Side-chain changes in a minibinder against a Verrucomicrobiae pilus assembly protein

The starting design is a helical minibinder of 68 residues, set against a mostly helical surface of a pilus assembly protein from Verrucomicrobiae.

Target sequence, possibly a single domain: MTVTVDINVLLDVFQQRQPHYAASAQVLSLVASGKLTPVCPAHGLTTLYYLVRKHAAKADAEVAMDRVLAYFRVGNLDAAGWQRARLLAMDDFEDAAVATVAATSGSVFVITRNLADYFQSPVPGITPAEFLSQHASVL

Starting binder sequence: QRSEEDNYSPELLLTAIAFLSSDEEIDAAFRENGIAYDGDINSAGFYSPEEMRRVFRAAQELKRRRRQ

Predicted complex (target, then binder):
Amino acid sequence: MTVTVDINVLLDVFQQRQPHYAASAQVLSLVASGKLTPVCPAHGLTTLYYLVRKHAAKADAEVAMDRVLAYFRVGNLDAAGWQRARLLAMDDFEDAAVATVAATSGSVFVITRNLADYFQSPVPGITPAEFLSQHASVL
Amino acid sequence: QRSEEDNYSPELLLTAIAFLSSDEEIDAAFRENGIAYDGDINSAGFYSPEEMRRVFRAAQELKRRRRQ
Repeated sequence: MTVTVDINVLLDVFQQRQPHYAASAQVLSLVASGKLTPVCPAHGLTTLYYLVRKHAAKADAEVAMDRVLAYFRVGNLDAAGWQRARLLAMDDFEDAAVATVAATSGSVFVITRNLADYFQSPVPGITPAEFLSQHASVL
Repeated sequence: QRSEEDNYSPELLLTAIAFLSSDEEIDAAFRENGIAYDGDINSAGFYSPEEMRRVFRAAQELKRRRRQ
């Protein structure tokens, strides 16, 4: 199963954000054990590095980046991909870009805590907790 | 944080270590606790909850030292 993971789910783990940590970490457990084919949007990687460094240290951001690059496929958009994202009927453009990465990668879900932004997405959003409830036992 | 980690499964603790710690910090955390580690983070089922809590605490301390 291919899934695209919103960077906020990654940040839940790297910054130990409560109350979201346990569900997001269990999703990453499925990634680490090879049960999922995970995709990280390329445009989220620099944001991930920035936020981890800002709230911790450079060394923490370096470890986080190394781990994401070791476990995740990186989903890129070319100019046509960015144009497709701009044409989506989604209110948030960054989420439209994530949805386009998900569509291009063949992801069946965008794993995200912000379901409302994905109501109009071509790839359905699902929370970490709901993903685990519906799919973890079948994987 | 101590009370929260008491309720986490060995798999959840090991996954947190795998994403938050460098390879060197992971090796050191297992070594400091006298717990054998084969280099495969997916071996979480071989460790008791208490063993994983000790390793997690050691890894968190090593992570804290990287900021000094």

Binder helix 1 lays Leu12, Thr15, Phe19 and Leu20 against the target, with Phe19 among target Phe14, Leu28, Arg67 and Tyr71. Binder Asp23 forms a salt bridge with target Arg67, while binder Arg66 and Arg67, in helix 4, pair with target Asp60. All structures and binding effects described here are computed, not measured. Each mutant is made from, and compared with, the best design so far, called the reference.

1. Ile41Phe leaves predicted engagement of the target about unchanged. This helix 3 residue trades a marginal contact with target Tyr71 for packing on target Ala32, while binder Phe19 stops packing on target Arg67. The changes may offset each other, and the mutation is not kept.

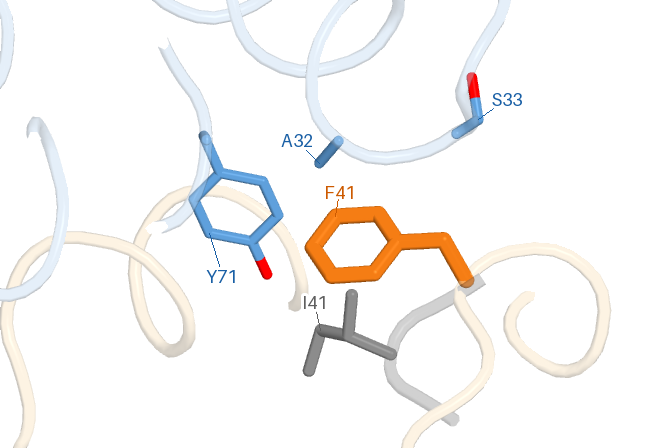
Ile41Phe near target Ala32, Ser33 and Tyr71, with the old binder laid onto the new pose (old side chain gray, new orange, target residues blue). These views use one predicted model apiece and draw its polar contacts as dashes; the description keeps to bonds found in a majority of the models.

2. The Leu20Met/Arg67Leu mutant roughly keeps the modelled strength of the reference and is not adopted. Met20 only grazes target Phe14 and Gln16, where leucine packed. Leu67 gives up the salt bridge to target Asp60 and rests on target Ala56 and Ala57, suggesting that this bridge is dispensable.

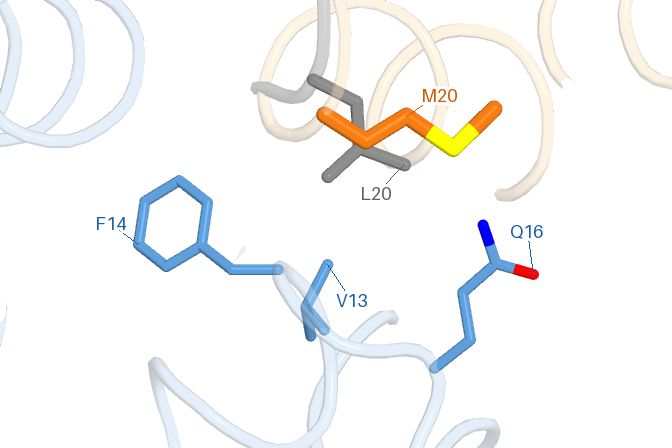
Leu20Met beside target Val13, Phe14 and Gln16.

3. With Thr15Gln, Leu20Asp and Gln60Leu, predicted affinity decreases. In the reference, Thr15 lies on target Leu28 and Ser29, Leu20 meets target Phe14 and Gln16, and Gln60 skims that same glutamine. The mutant cannot be placed reliably, although a carboxylate beside the nonpolar Phe14 is a plausible cost.

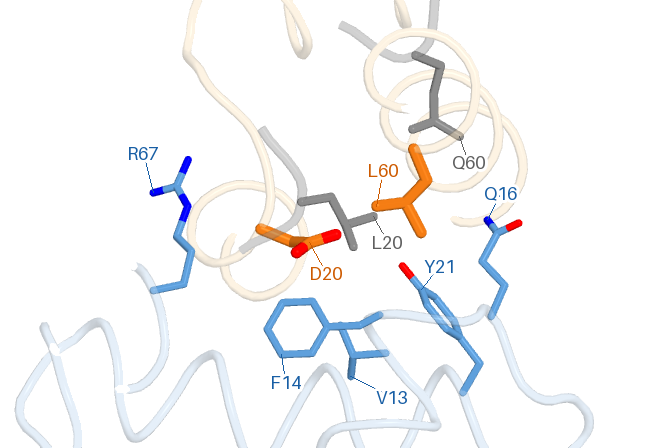
Leu20Asp and Gln60Leu with target Phe14, Gln16 and Tyr21.

4. The Phe19Tyr/Leu20Tyr/Ser22Ile mutant is predicted to bind worse than the reference. Loop residue Ser22 had little contact to lose, whereas both tyrosines bring hydroxyls to positions that packed on target Phe14. That surface may disfavor the added bulk and polarity, but no dependable pose confirms it.

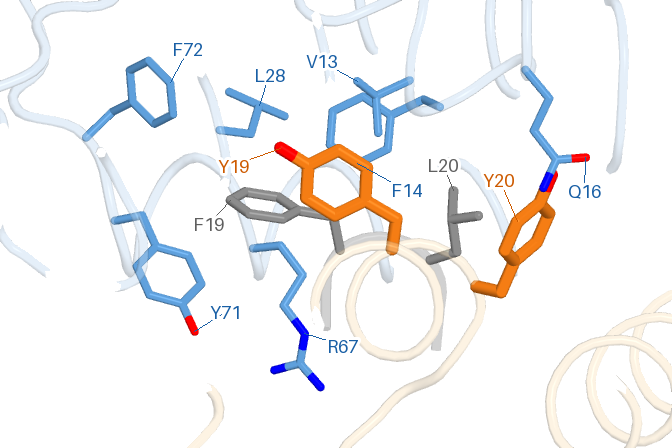
Phe19Tyr and Leu20Tyr, laid onto the earlier design's pose, near target Phe14, Leu28 and Tyr71.

5. Glu4Ile, Leu20Met and Arg67Asn bring no clear change in computed engagement, so the reference stands. Ile4 packs against target Gln16 and Tyr21, where glutamate only brushed target Gln18, and Met20 retains target Phe14. Asn67 hydrogen-bonds to target Asp60, again suggesting that this binder position needs no charge.

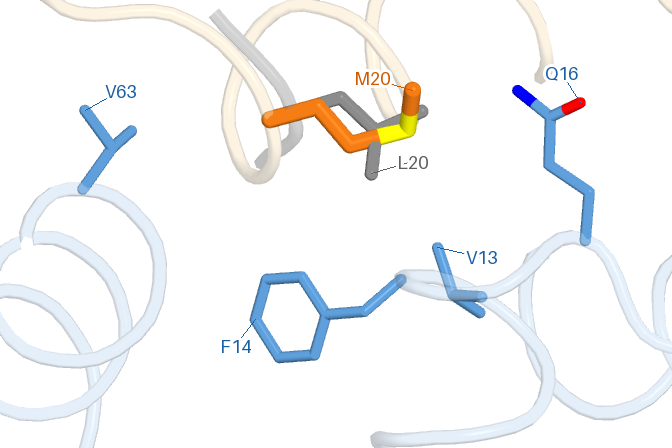
Leu20Met with target Val13, Phe14, Gln16 and Val63.

6. With Lys63Arg, the modelled interaction gains strength, and the mutant becomes the reference. Its own contacts do not explain why: this helix 4 residue merely shifts from grazing target Asp60 to grazing target Gln16. The benefit may be indirect, since binder Thr15 gains a hydrogen bond to target Ser29 and binder Phe19 reaches target Ala32.

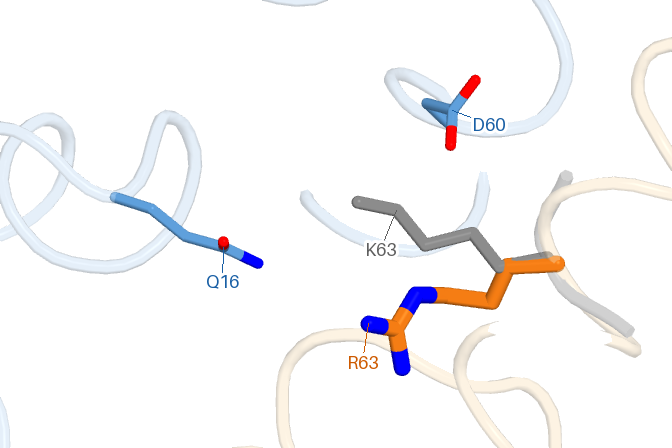
Lys63Arg near target Gln16 and Asp60.

7. Glu4Asp, Leu20Met and Arg66Gln lower the expected affinity. No reliable pose emerges, but glutamine cannot reproduce the salt bridge from binder Arg66 to target Asp60. Because Met20 was tolerated earlier and Glu4 made little contact, the lost charge is the likeliest cause.

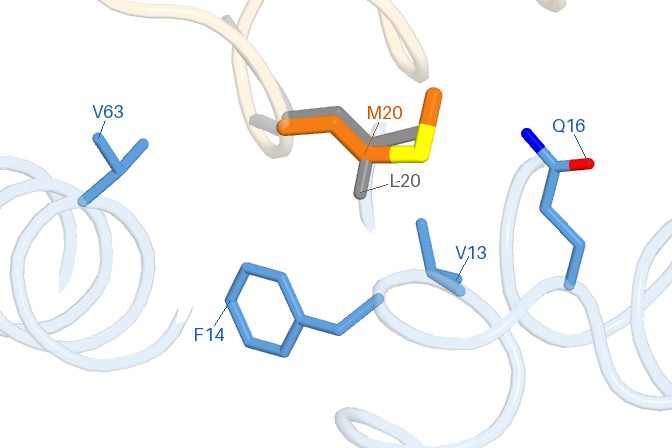
Leu20Met alongside target Val13, Phe14, Gln16 and Val63.

8. The Phe19Leu/Leu20Trp/Asn42Thr mutant is a far worse predicted binder, and its placement is uncertain. Leucine may underfill the site that Phe19 occupied, and tryptophan may crowd target Phe14. Neither effect can be separated from replacing Asn42, which rested on target Ser33.

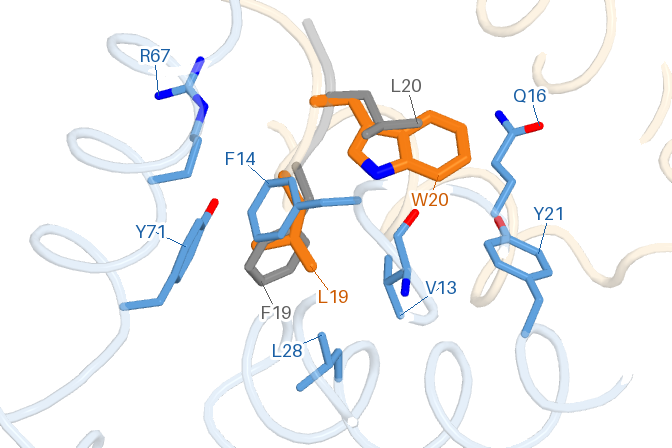
Phe19Leu and Leu20Trp among target Phe14, Leu28 and Tyr71.

9. Glu11Leu, Asn33His and Ile41Val improve predicted engagement, and all are carried forward. In helix 1, Leu11 packs against target Ser29, to which glutamate hydrogen-bonded. Val41 keeps the contact with target Ala32, and position 33, in helix 2, has no steady contact before or after. Removing a charge from the interface may ease desolvation, though no mutation is isolated.

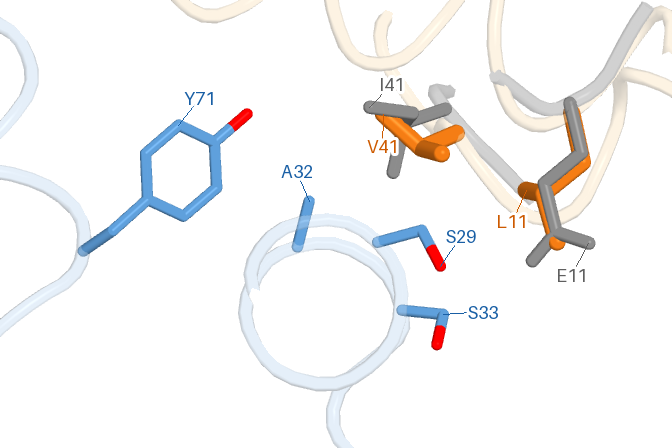
Ile41Val and Glu11Leu with target Ser29, Ala32 and Ser33.

10. With Glu4Arg, Tyr8Leu and Asp23Gln, the computed interaction loses strength. The binder's opening loop gives up both the hydrogen bond from Glu4 to target Gln18 and the packing of Tyr8 on target Tyr21. In helix 2, Gln23 offers target Arg67 a hydrogen bond in place of a salt bridge. Any of these losses could contribute.

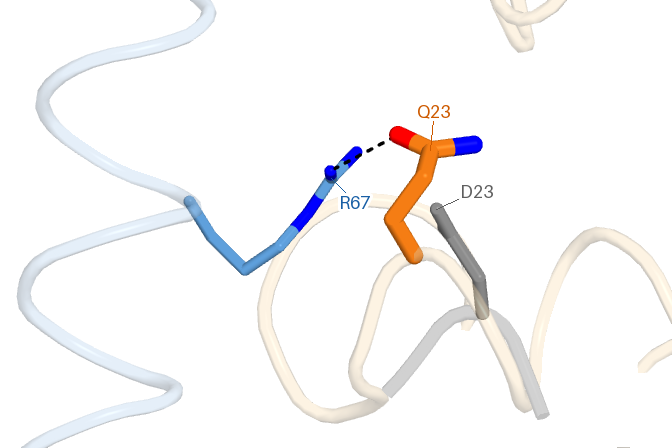
Asp23Gln beside target Arg67.

11. Tyr8Leu, Arg63Gln and Arg66Trp sharply decrease predicted affinity, leaving no trustworthy pose. The binder loses the ring that lay on target Tyr21 and two positive charges in helix 4. Tryptophan cannot form an ion pair with target Asp60, which probably accounts for part of the decline.

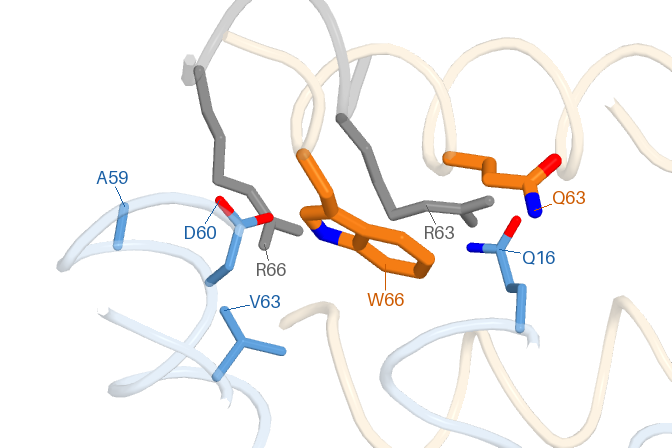
Arg66Trp and Arg63Gln, laid onto the earlier design's pose, near target Gln16, Ala59 and Asp60.

12. Ala18Ile is modelled to bind about as well as the reference and is not retained. This helix 1 position keeps its backbone hydrogen bond to target Arg67 and adds packing on target Tyr71. There appears to be room for a branched side chain, but little reward.

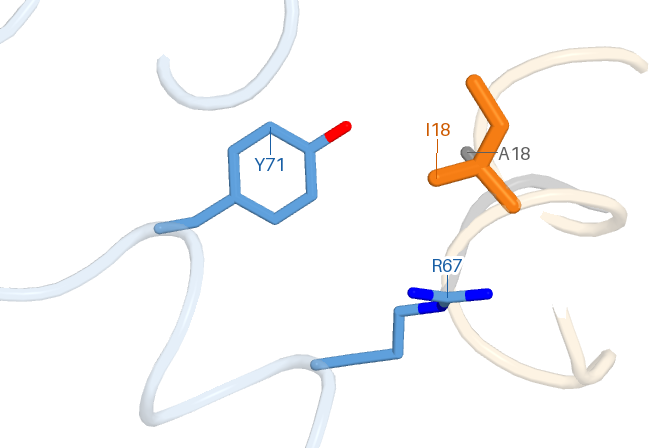
Ala18Ile with target Arg67 and Tyr71.

13. Asp23Glu and Arg66Met cause a large loss in predicted engagement. Glu23 preserves the salt bridge to target Arg67, whereas Met66 loses the bridge to target Asp60 and the packing on target Ala59 and Val63. This points to position 66, although a cost from the longer acid is not excluded.

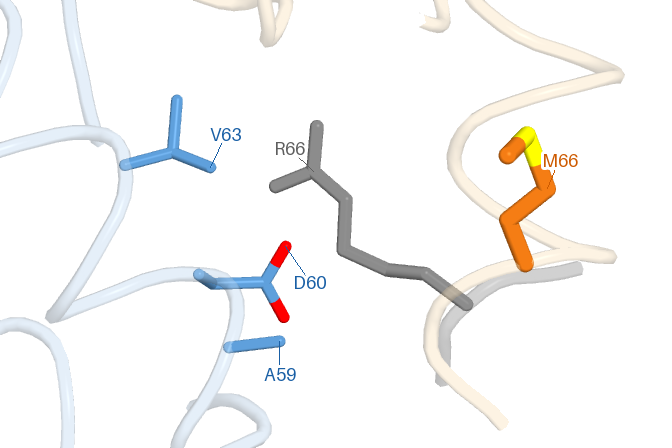
Arg66Met near target Ala59, Asp60 and Val63.

14. With Leu20Val, Ile26Met and Arg66Leu, the modelled interaction weakens greatly. The pose is unresolved, but leucine cannot supply the charge that target Asp60 seems to favor, and the shorter valine may fall short of target Phe14. Binder Ile26 had only a glancing contact with target Arg67.

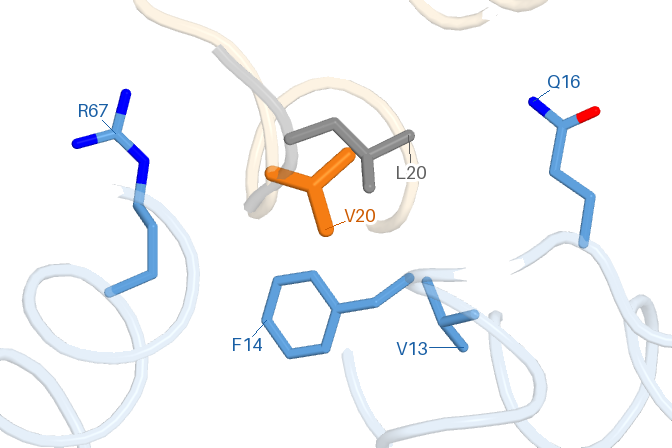
Leu20Val beside target Val13, Phe14 and Gln16.

15. Asn7Gly and Ala16Ile greatly increase predicted affinity, giving a new reference. Where alanine scarcely reached target Tyr21, Ile16 packs on target Tyr21 and Ala25, plausibly filling a nonpolar gap beside helix 1. Gly7, like asparagine, makes no steady contact, but it may let the loop settle: binder Glu5 now hydrogen-bonds to target Tyr21, and binder Tyr8 reaches target Ala22. Neither mutation can be credited alone.

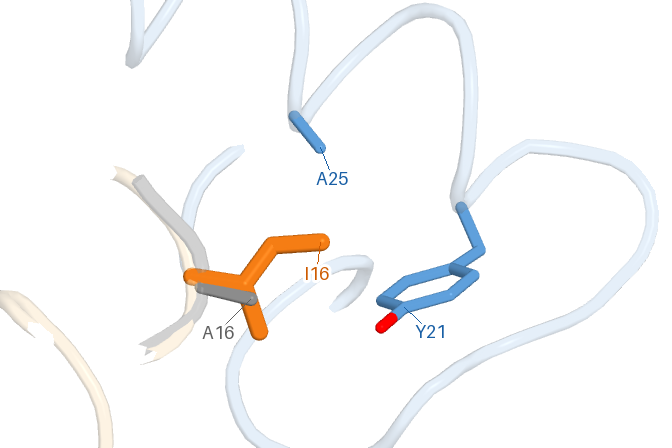
Ala16Ile with target Tyr21 and Ala25.

16. Ala18Trp is predicted to bind far worse than the reference. Tryptophan keeps the backbone bond to target Arg67 and adds packing and a hydrogen bond to target Tyr71. However, binder Phe19 loses target Phe72, and binder Asn42 loses its hydrogen bond to the backbone of target Ser33. Since isoleucine was tolerated, the larger indole may displace neighboring contacts.

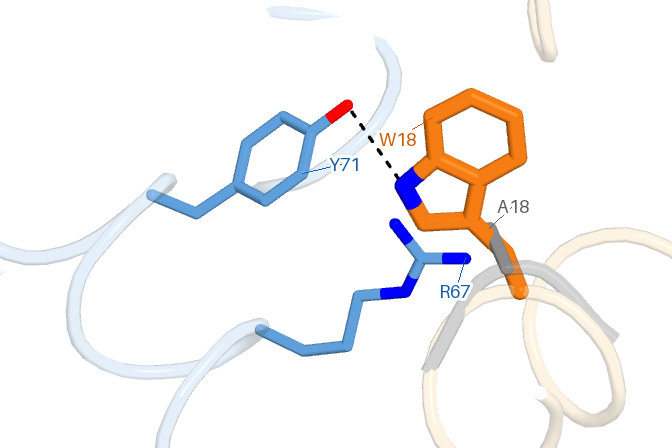
Ala18Trp beside target Arg67 and Tyr71.

17. Thr15Val, Leu20Met and Ser21Met bring a large loss in computed engagement. Val15 keeps threonine's packing and adds target Ala32, Met20 holds target Phe14 but loses target Val13, and Met21 retains the backbone bond to target Arg67. Binder Leu11 and Ile16 come away from target Ser29 and Tyr21 respectively, so helix 1 may sit less well.

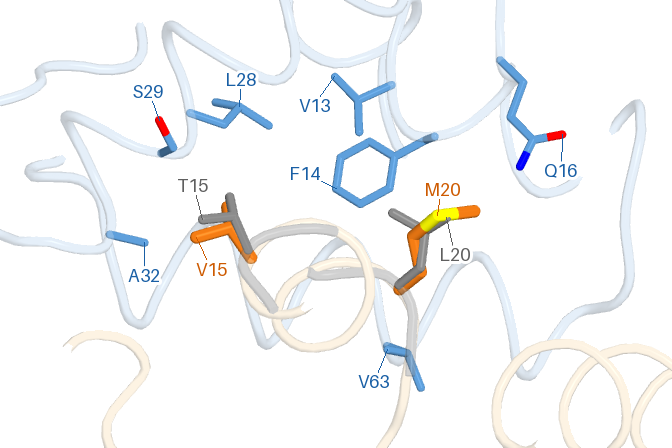
Thr15Val and Leu20Met among target Val13, Phe14, Leu28, Ser29 and Ala32.

The best design overall is mutant 15, which carries Asn7Gly, Glu11Leu, Ala16Ile, Asn33His, Ile41Val and Lys63Arg. It is predicted to bind far better than the starting design, with a confidently modelled interface.

Final binder sequence: QRSEEDGYSPLLLLTIIAFLSSDEEIDAAFREHGIAYDGDVNSAGFYSPEEMRRVFRAAQELRRRRRQ

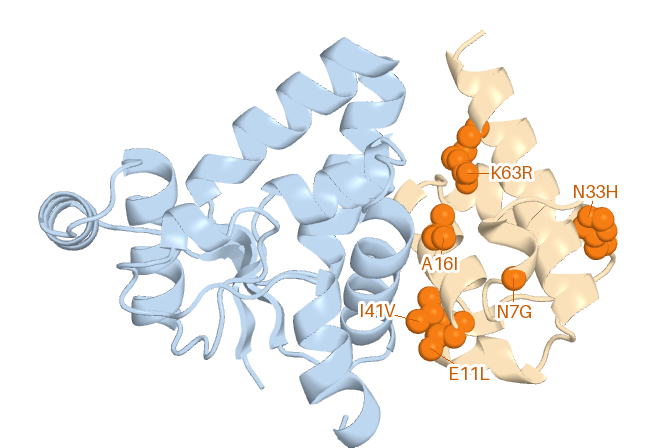
The final complex, with the target pale blue, the binder pale orange and side chains that differ from the start as orange spheres.

For this target, the predictions favor a largely nonpolar face on binder helix 1: Leu11, Leu12, Thr15 and Ile16 along the target helix spanning Tyr21 to Ser29, with an aromatic Phe19 and a medium-sized Leu20 against target Phe14. Around that face they favor complementary charges, with binder Asp23 facing target Arg67 and binder Arg66 facing target Asp60. Every mutant lacking Arg66 fares worse, though each carries other mutations, whereas binder Arg67 appears replaceable. Arginine is preferred to lysine at binder position 63, and the favored opening loop combines Gly7 with Tyr8 resting on target Tyr21.

The predictions argue against tryptophan at binder position 18 and, less directly, against replacing Phe19 or placing an acidic, aromatic or shorter side chain at position 20. They do not reward bulk that wins local contacts at the expense of the surrounding interface.